# Substitutions in a minibinder against a Vampirovibrio zinc-ribbon protein

The target was a zinc-ribbon domain containing protein from Vampirovibrio sp.

Target sequence: MFTEKQINCVSCGNDFAFTAEEQEFFHSKGFQDPRKCKPCRQAAKQARRGGGGGGYDRGPRQLFDAVCASCGVDTQVPFQPSGAKPVYCRECFQNQQSSYY

Starting binder: PGEYLRRVKRIYRQMVRFADENALLLRDEYAAEWFLWEMDEMLERFLDFADLVLDQIEYAESEEARERLMNLVKEFREEFYRAARRKVKMYNQ

Folding the sequences together gives this model.
């Protein structure tokens, strides 16, 4: 059983909470306790991604507005609707794949 | 050190290539776009996880410990490959 504890960040010197949920995850992976708070870890992550040699540059996909032809809800899809065939929300599209008949 | 970052970046590129190649197997054009959107979501989670692993590698006390941590990144890649194959089968049903 894990109980929330305070850790002193080696980078900024501030104390931060290391929650029971985080401790369960770290334990499951065999990780040692974090030595940096989340903001300092985020800064290190950005430095790794911004370094020379790149490689992490697959940007977010563009989403387009649509109305689901099955359930009628407003939704967004990762392709531009043509108008030539019906568009479904993600859930209804997946149900179409498993439809009886 | 920097060698582990290079290995993580190489694994990331392998995963991107695998997703793009598997998208070509989808017979429905809309299914291919949904597939790629879902795989991109997993790639973002991979990057977050890999950064946690790289943080752990900085404090590891032996090469054996660093390699065990690196194996977790490789395991994520293998689950990504399995998820891609399952999604292609699902969307082509």
């Amino acid at each position: 059983m894990f109980t929330e504890k305070q850790i002193n960040c080696v980078s900024c010197g501030n104390d931060f909470a290391f929650t029971a949920e985080e401790q369960e995850f770290f334990h499951s992976k065999g990780f040692q306790d974090p030595r940096k708070c989340k903001p300092c870890r985020q800064a290190a992550k950005q430095a790794r991604r911004g370094g020379g040699g790149g490689g992490y540059d697959r940007g977010p996909r563009q989403l387009f507005d649509a109305v689901c032809a099955s359930c009628g809800v407003d939704t967004q899809v990762p392709f531009q609707p043509s108008g030539a065939k019906p568009v479904y929300c993600r859930e209804c599209f997946q149900n179409q794949q498993s439809s009886y008949y | 050190p920097g060698e582990y970052l290079r290995r993580v970046k190489r694994i990331y590129r392998q995963m991107v290539r695998f997703a793009d190649e598997n998208a070509l197997l989808l017979r429905d054009e809309y299914a291919a776009e949904w597939f790629l959107w879902e795989m991109d979501e997993m790639l973002e989670r991979f990057l977050d996880f890999a950064d946690l692993v790289l943080d752990q590698i900085e404090y590891a006390e032996s090469e054996e410990a660093r390699e065990r941590l690196m194996n977790l990144v490789k395991e994520f890649r293998e689950e990504f490959y399995r998820a891609a194959r399952r999604k292609v089968k699902m969307y082509n049903q």

All structures and outcomes below are computed predictions, and none has been confirmed by experiment.

## 1. L25K and Y30Q

Binder L25 had no steady contact with the target, while binder Y30 lay against target F79, K85 and F93. With L25K and Y30Q, the variant ranked level with the start, which remained the working design. The lysine found no partner. The glutamine kept both phenylalanine contacts and hydrogen-bonded to the backbone of target P86, suggesting that the tyrosine ring was dispensable.

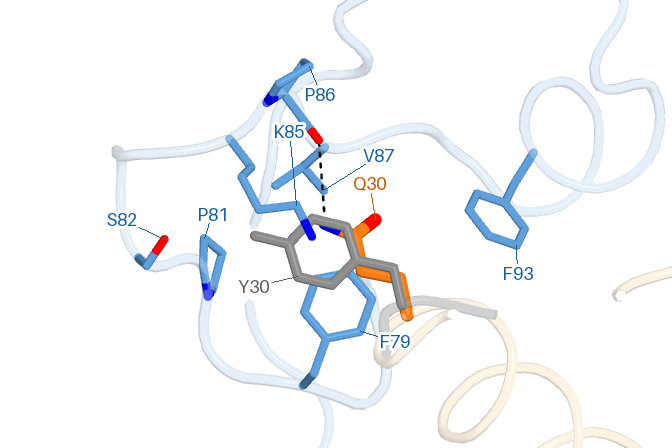
Y30Q near target F79, K85, P86 and F93, with the old side chain gray, the new one orange and target residues blue. Here and below, any dashes link polar atoms that lie close in one sampled model; a bond that most other predictions lack is treated as absent in the text.

## 2. Y30Q and W34Y

Y30Q was next paired with W34Y, replacing a tryptophan nestled among target V77, P78, F79, R90 and F93. Predicted affinity hardly moved. The glutamine touched only target F79, but the tyrosine kept most of the tryptophan's contacts and hydrogen-bonded to the backbone of target Y88, perhaps compensating for its smaller ring.

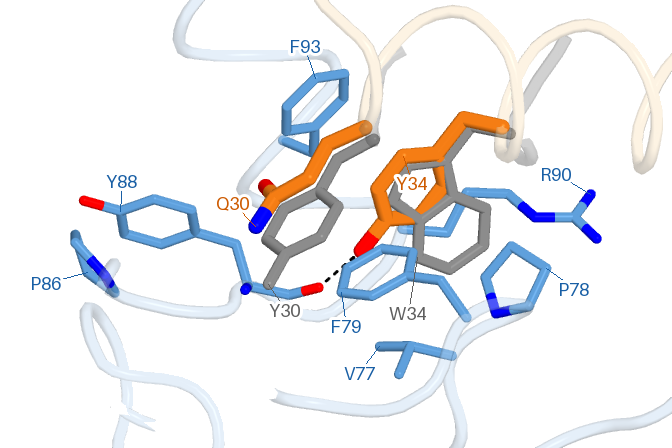
W34Y and Y30Q with target P78, F79, Y88, R90 and F93.

## 3. L54N and Q56E

L54N replaced a leucine resting on target R48, and Q56E a glutamine touching target F31 and Q32. This variant ranked far worse. The glutamate preserved the old contacts and added a salt bridge to target R35, whereas the asparagine let go of target R48 and binder D51 lost its backbone hydrogen bond to that arginine. Lost nonpolar contact with the arginine was a plausible cause, though neither substitution was tested alone.

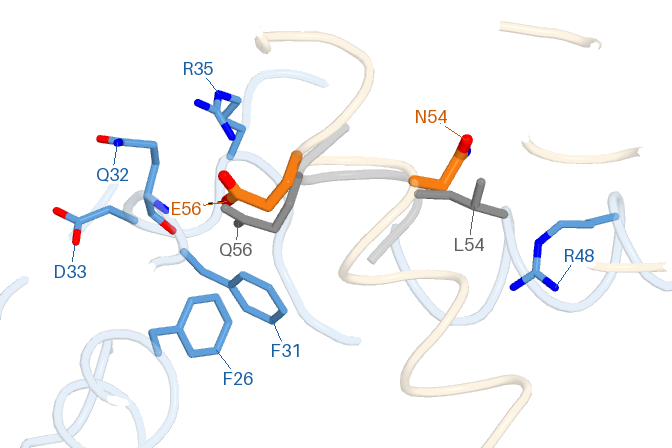
Q56E and L54N with target F31, Q32, R35 and R48.

## 4. L5F and M90F

Binder L5 touched target R48, and binder M90 grazed target Q94 and Q97. Changing both to phenylalanine left the ranking about the same. Binder F5 also reached target Y56, and binder F90 settled against both glutamines. Losses elsewhere may have offset the added surface.

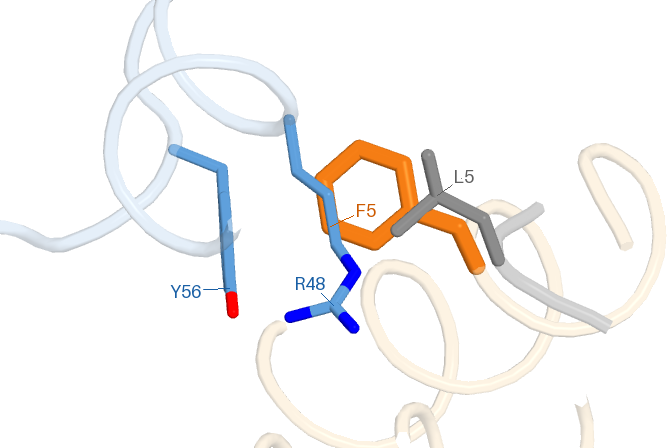
L5F beside target R48 and Y56.

## 5. E38Q and L54K

E38Q neutralized a glutamate that paired with target R90 and hydrogen-bonded to target Q94, while L54K replaced the leucine on target R48. Predicted affinity fell sharply, and the binder could not be placed reliably. Both substitutions made the binder more positive beside a target arginine, so poorer charge complementarity was a likely reason.

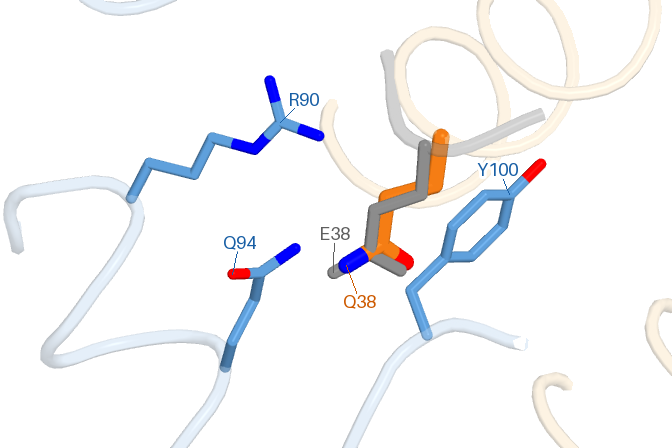
E38Q with target R90, Q94 and Y100.

## 6. D40I and L54Q

Binder D40 formed salt bridges with target R58 and R61, and binder L54 leaned on target R48. D40I with L54Q ranked far worse than the working design. The isoleucine touched target Y56 instead of the arginines, and the glutamine only brushed target R48. Either the missing charge or the missing leucine could have been responsible.

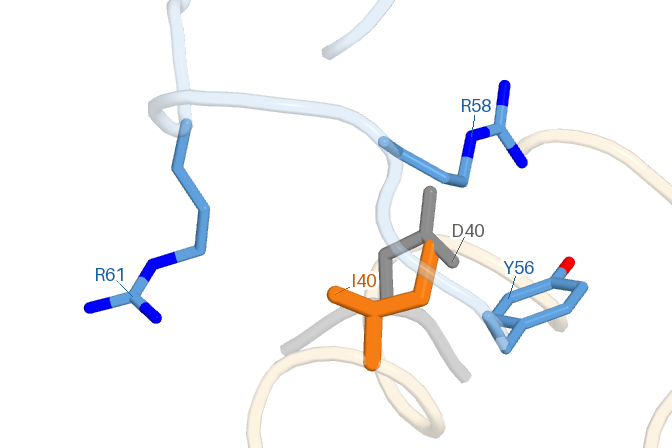
D40I with target Y56, R58 and R61.

## 7. Y30A and L72F

Y30A removed the ring beside target F79, K85 and F93, and L72F enlarged a residue touching target F31. Predicted affinity held steady. Alanine still reached target F79 and F93, again suggesting little need for bulk there. Binder F72 picked up target K29 as binder F49 lost it, possibly an even exchange.

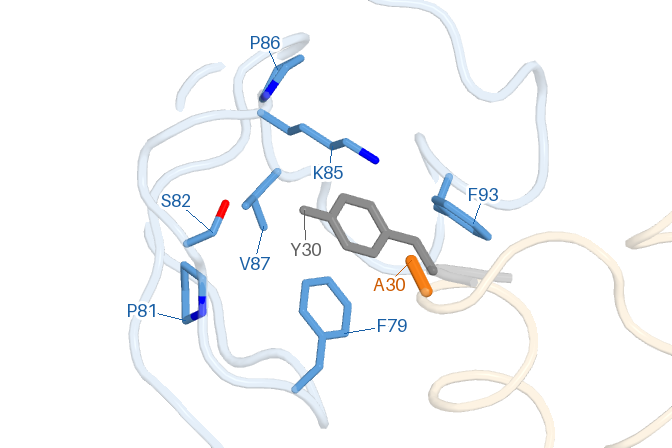
Y30A with target F79, K85 and F93.

## 8. Y12L and Q56M

Binder Y12 lay along target G55 and Y56, while binder Q56 touched target F31 and hydrogen-bonded to the backbone of target Q32. With Y12L and Q56M, predicted affinity fell. The leucine scarcely reached target Y56, and the methionine sat among target F26, F31 and P34. That nonpolar contact apparently did not make up for losing the ring, the hydrogen bond or both.

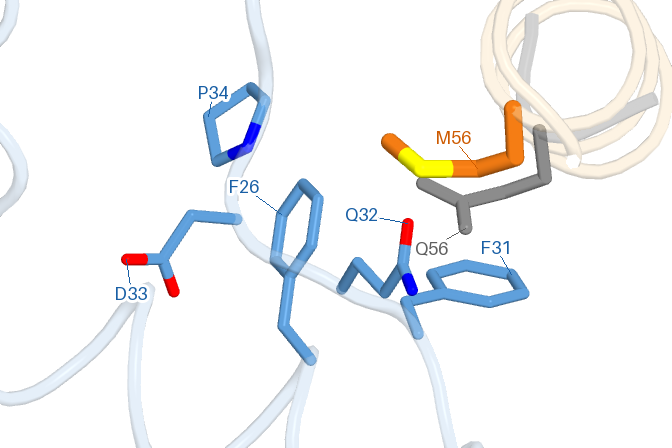
Q56M with target F26, F31, Q32 and P34.

## 9. N22Q and W34Y

N22Q lengthened a residue with no lasting target contact, and W34Y again replaced the tryptophan beside target P78, F79, R90 and F93. The variant ranked far worse and yielded no dependable binding arrangement. Because W34Y had been tolerated in variant 2, the contacts did not explain this result.

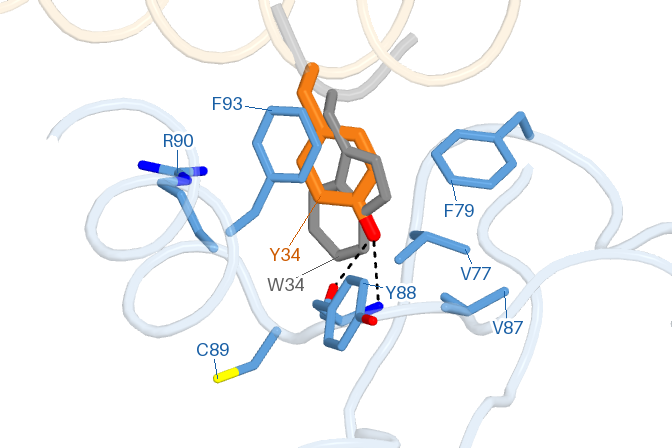
W34Y with target V77, F79, R90 and F93.

## 10. F49V and L54R

Binder F49 lay against target F25, K29 and F31, and binder L54 against target R48. F49V and L54R together caused a large fall in predicted affinity, leaving the binder's placement uncertain. The new arginine may have repelled target R48, and valine may have been too short for the aromatic patch.

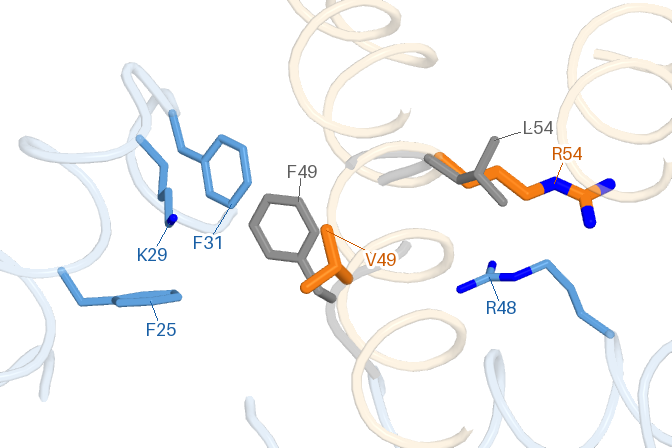
F49V and L54R with target F25, K29, F31 and R48.

## 11. F49Q and M90S

F49Q removed the same ring from target F25, K29 and F31, and M90S shortened the methionine near target Q94 and Q97. The ranking was essentially unchanged. The glutamine skimmed target K29 and F31, and the serine had no stable partner. Binder L52 gained target F26 and F31, perhaps standing in for the ring. This tolerance made L54R the stronger suspect in variant 10.

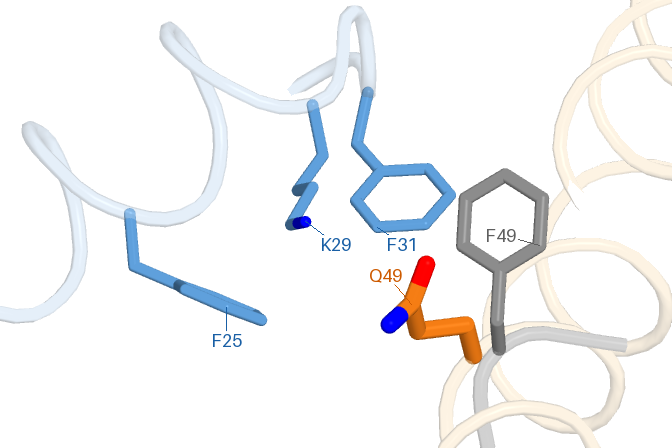
F49Q with target F25, K29 and F31.

## 12. Y12T and Q56F

Y12T shortened the residue along target G55 and Y56, and Q56F replaced the glutamine at target F31 and Q32. Predicted affinity fell steeply, and no trustworthy complex emerged. As in variant 8, the binder had lost both a tyrosine ring and a side chain able to hydrogen-bond to target Q32, and either may have mattered.

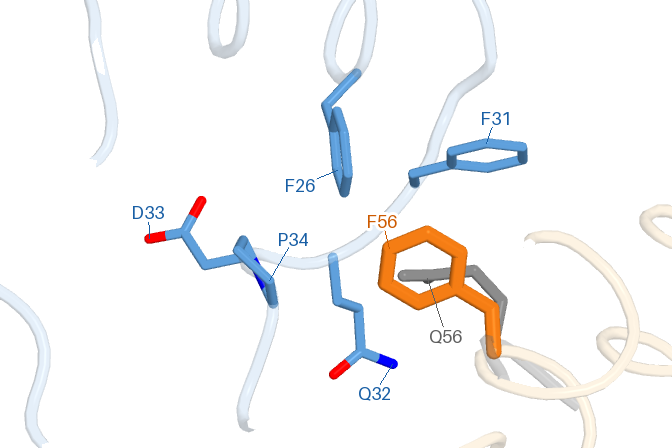
Q56F, laid onto the earlier design's pose, with target F26, F31, Q32 and P34.

## 13. Y30E and Y59Q

Y30E replaced the tyrosine at target F79, K85 and F93, and Y59Q one resting on target R35. The variant ranked better and became the working design, carrying both substitutions forward.

Binder E30 kept the phenylalanine contacts and took over the salt bridge to target K85 from binder D28. Binder Q59 stayed on target R35 and hydrogen-bonded to target Q32 and the backbone of target D33. Both flexible side chains seemed to add polar interactions while retaining nonpolar contact, so neither could be credited alone.

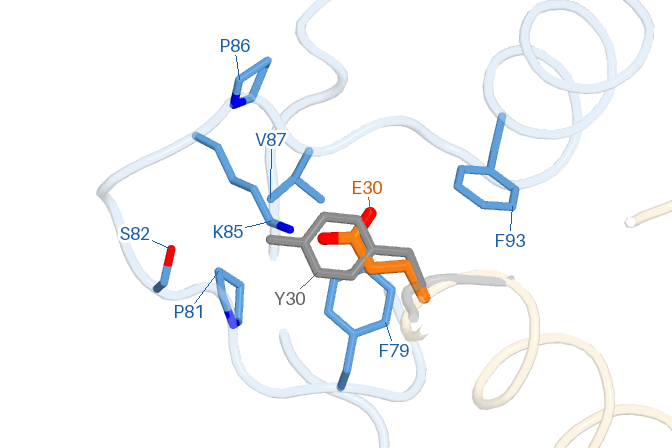
Y30E with target F79, K85 and F93.

## 14. Y12L and E58A

Binder Y12 now touched target Y56 and hydrogen-bonded to the backbone of target R58, while binder E58 paired with target R48. Y12L with E58A ranked worse. The leucine still met target Y56 but could not supply the hydrogen bond, and the alanine made no steady contact. Either lost polar interaction could account for the decline.

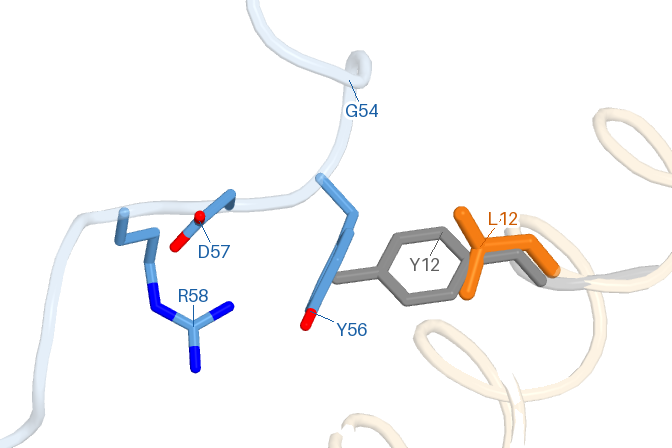
Y12L with target Y56, D57 and R58.

## 15. V16A and E30D

V16A trimmed a residue touching target R58, and E30D shortened the acid at target F79, K85 and F93. Predicted affinity stayed about level, and neither substitution was kept. Both smaller residues retained their partners, including the salt bridge to target K85, suggesting some freedom in side-chain length.

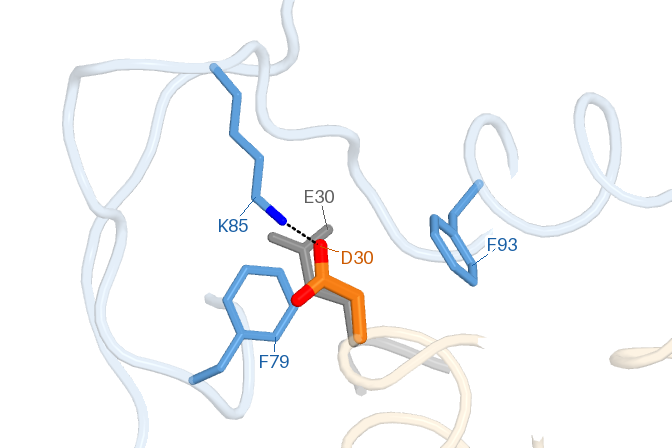
E30D with target F79, K85 and F93.

## 16. W37L and Q59Y

W37L replaced a tryptophan lying on target R61, L63 and P78, and Q59Y reverted the glutamine at target Q32, D33 and R35. The variant ranked about the same and was not adopted. Leucine kept the tryptophan's partners, and binder E41 gained a salt bridge to target R90. The tyrosine lacked the glutamine's hydrogen bonds, so a gain and a loss may have cancelled.

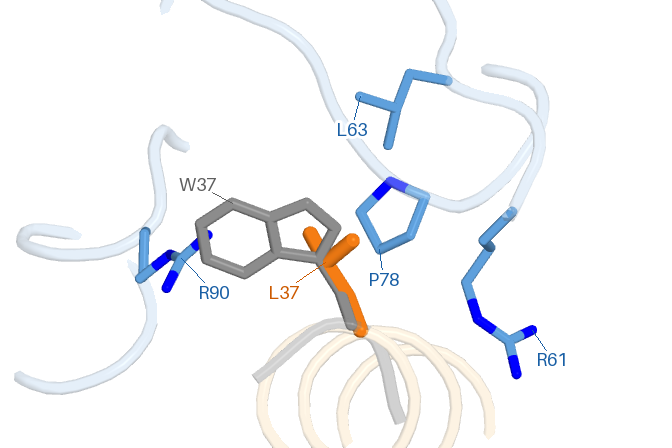
W37L with target R61, L63, P78 and R90.

## 17. V16A and W37L

V16A, at the contact with target R58, was combined with W37L, at the contact with target R61, L63 and P78. Predicted affinity rose, and both substitutions entered the working design.

The smaller residues kept those partners. Binder Y12 and L43 gained contact with target R58, and binder E41 again paired with target R90. Removing bulk may have let neighboring residues reach these arginines. Each substitution had earlier appeared in a neutral pair, so the gain may have required both, or depended on keeping binder E30 or Q59.

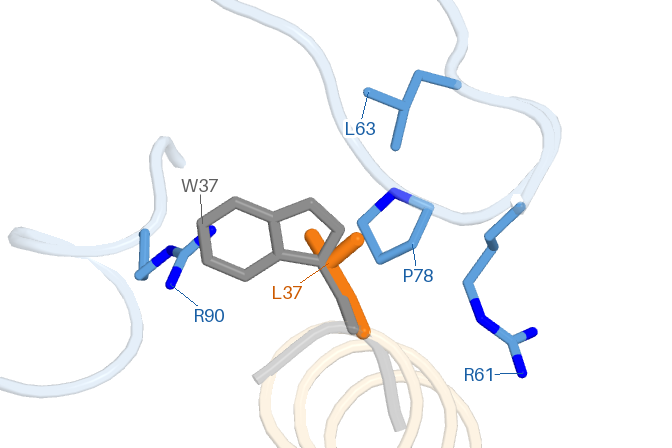
W37L among target R61, L63, P78 and R90.

## 18. E58R and Y91R

Binder E58 formed a salt bridge with target R48, and binder Y91 lay against target F93, Q94 and Q97. Arginine at both positions ranked far worse. The arginine at binder position 58 had no steady partner, the one at 91 reached only target Q97, and binder E30 and A31 lost target F93. Repulsion from target R48 and poorer coverage of target F93 were both plausible causes.

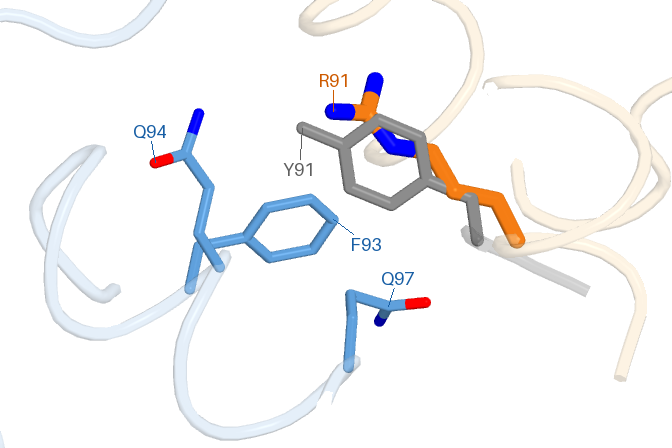
Y91R with target F93, Q94 and Q97.

## 19. D48Y and D51E

Binder D48 formed salt bridges with target K45 and R49, and binder D51 with target R48 and R49. Predicted affinity fell with D48Y and D51E. The tyrosine found no lasting contact. The glutamate still paired with target R48 but lost the backbone hydrogen bond to it and the bridge to target R49. This basic cluster probably favored the original arrangement of short acids.

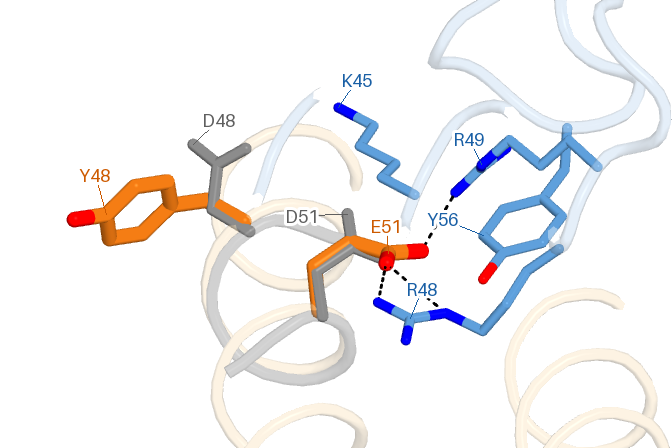
D51E and D48Y with target K45, R48, R49 and Y56.

## The final design and what the predictions favored

Variant 17 was the best design. It carried V16A, Y30E, W37L and Y59Q, ranked far better than the start and had a confidently predicted interface.

Final binder: PGEYLRRVKRIYRQMARFADENALLLRDEEAAEWFLLEMDEMLERFLDFADLVLDQIEQAESEEARERLMNLVKEFREEFYRAARRKVKMYNQ

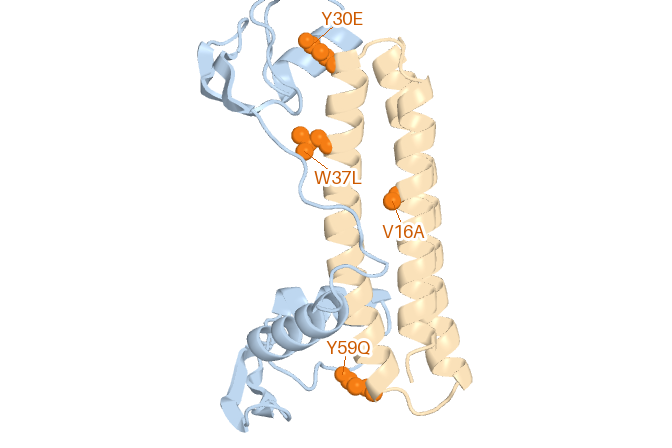
The final complex, with the target pale blue, the binder pale orange and side chains that differ from the start as orange spheres.

The predictions favored an acidic second helix laid along the target's basic residues. Binder E30 faced target K85, binder E33 and D40 faced target R61, and binder E41 faced target R90. Binder E44, D48, D51, D55 and E58 served the cluster of target K45, R48 and R49, while binder D20, from the first helix, joined D40 at target R58.

Nonpolar contacts accompanied these charges. Binder W34 and Y91 lay against target F93, binder Y12 against target Y56, and binder L54 against target R48. Glutamines at binder positions 56 and 59 supplied hydrogen bonds to the backbone of the target loop at Q32 and D33. Smaller nonpolar residues were favored together at binder positions 16 and 37, and position 30 tolerated varied side chains.

Because substitutions came in pairs, preferences at single positions remained inferences. The most consistent warning concerned binder L54, since every variant with a polar or charged residue there ranked far worse. The predictions also disfavored every variant that replaced binder Y12 or Q56, or removed the negative charge from binder E38, D40, D48 or E58. Extra aromatic bulk at binder positions 5, 72 and 90 brought no predicted gain.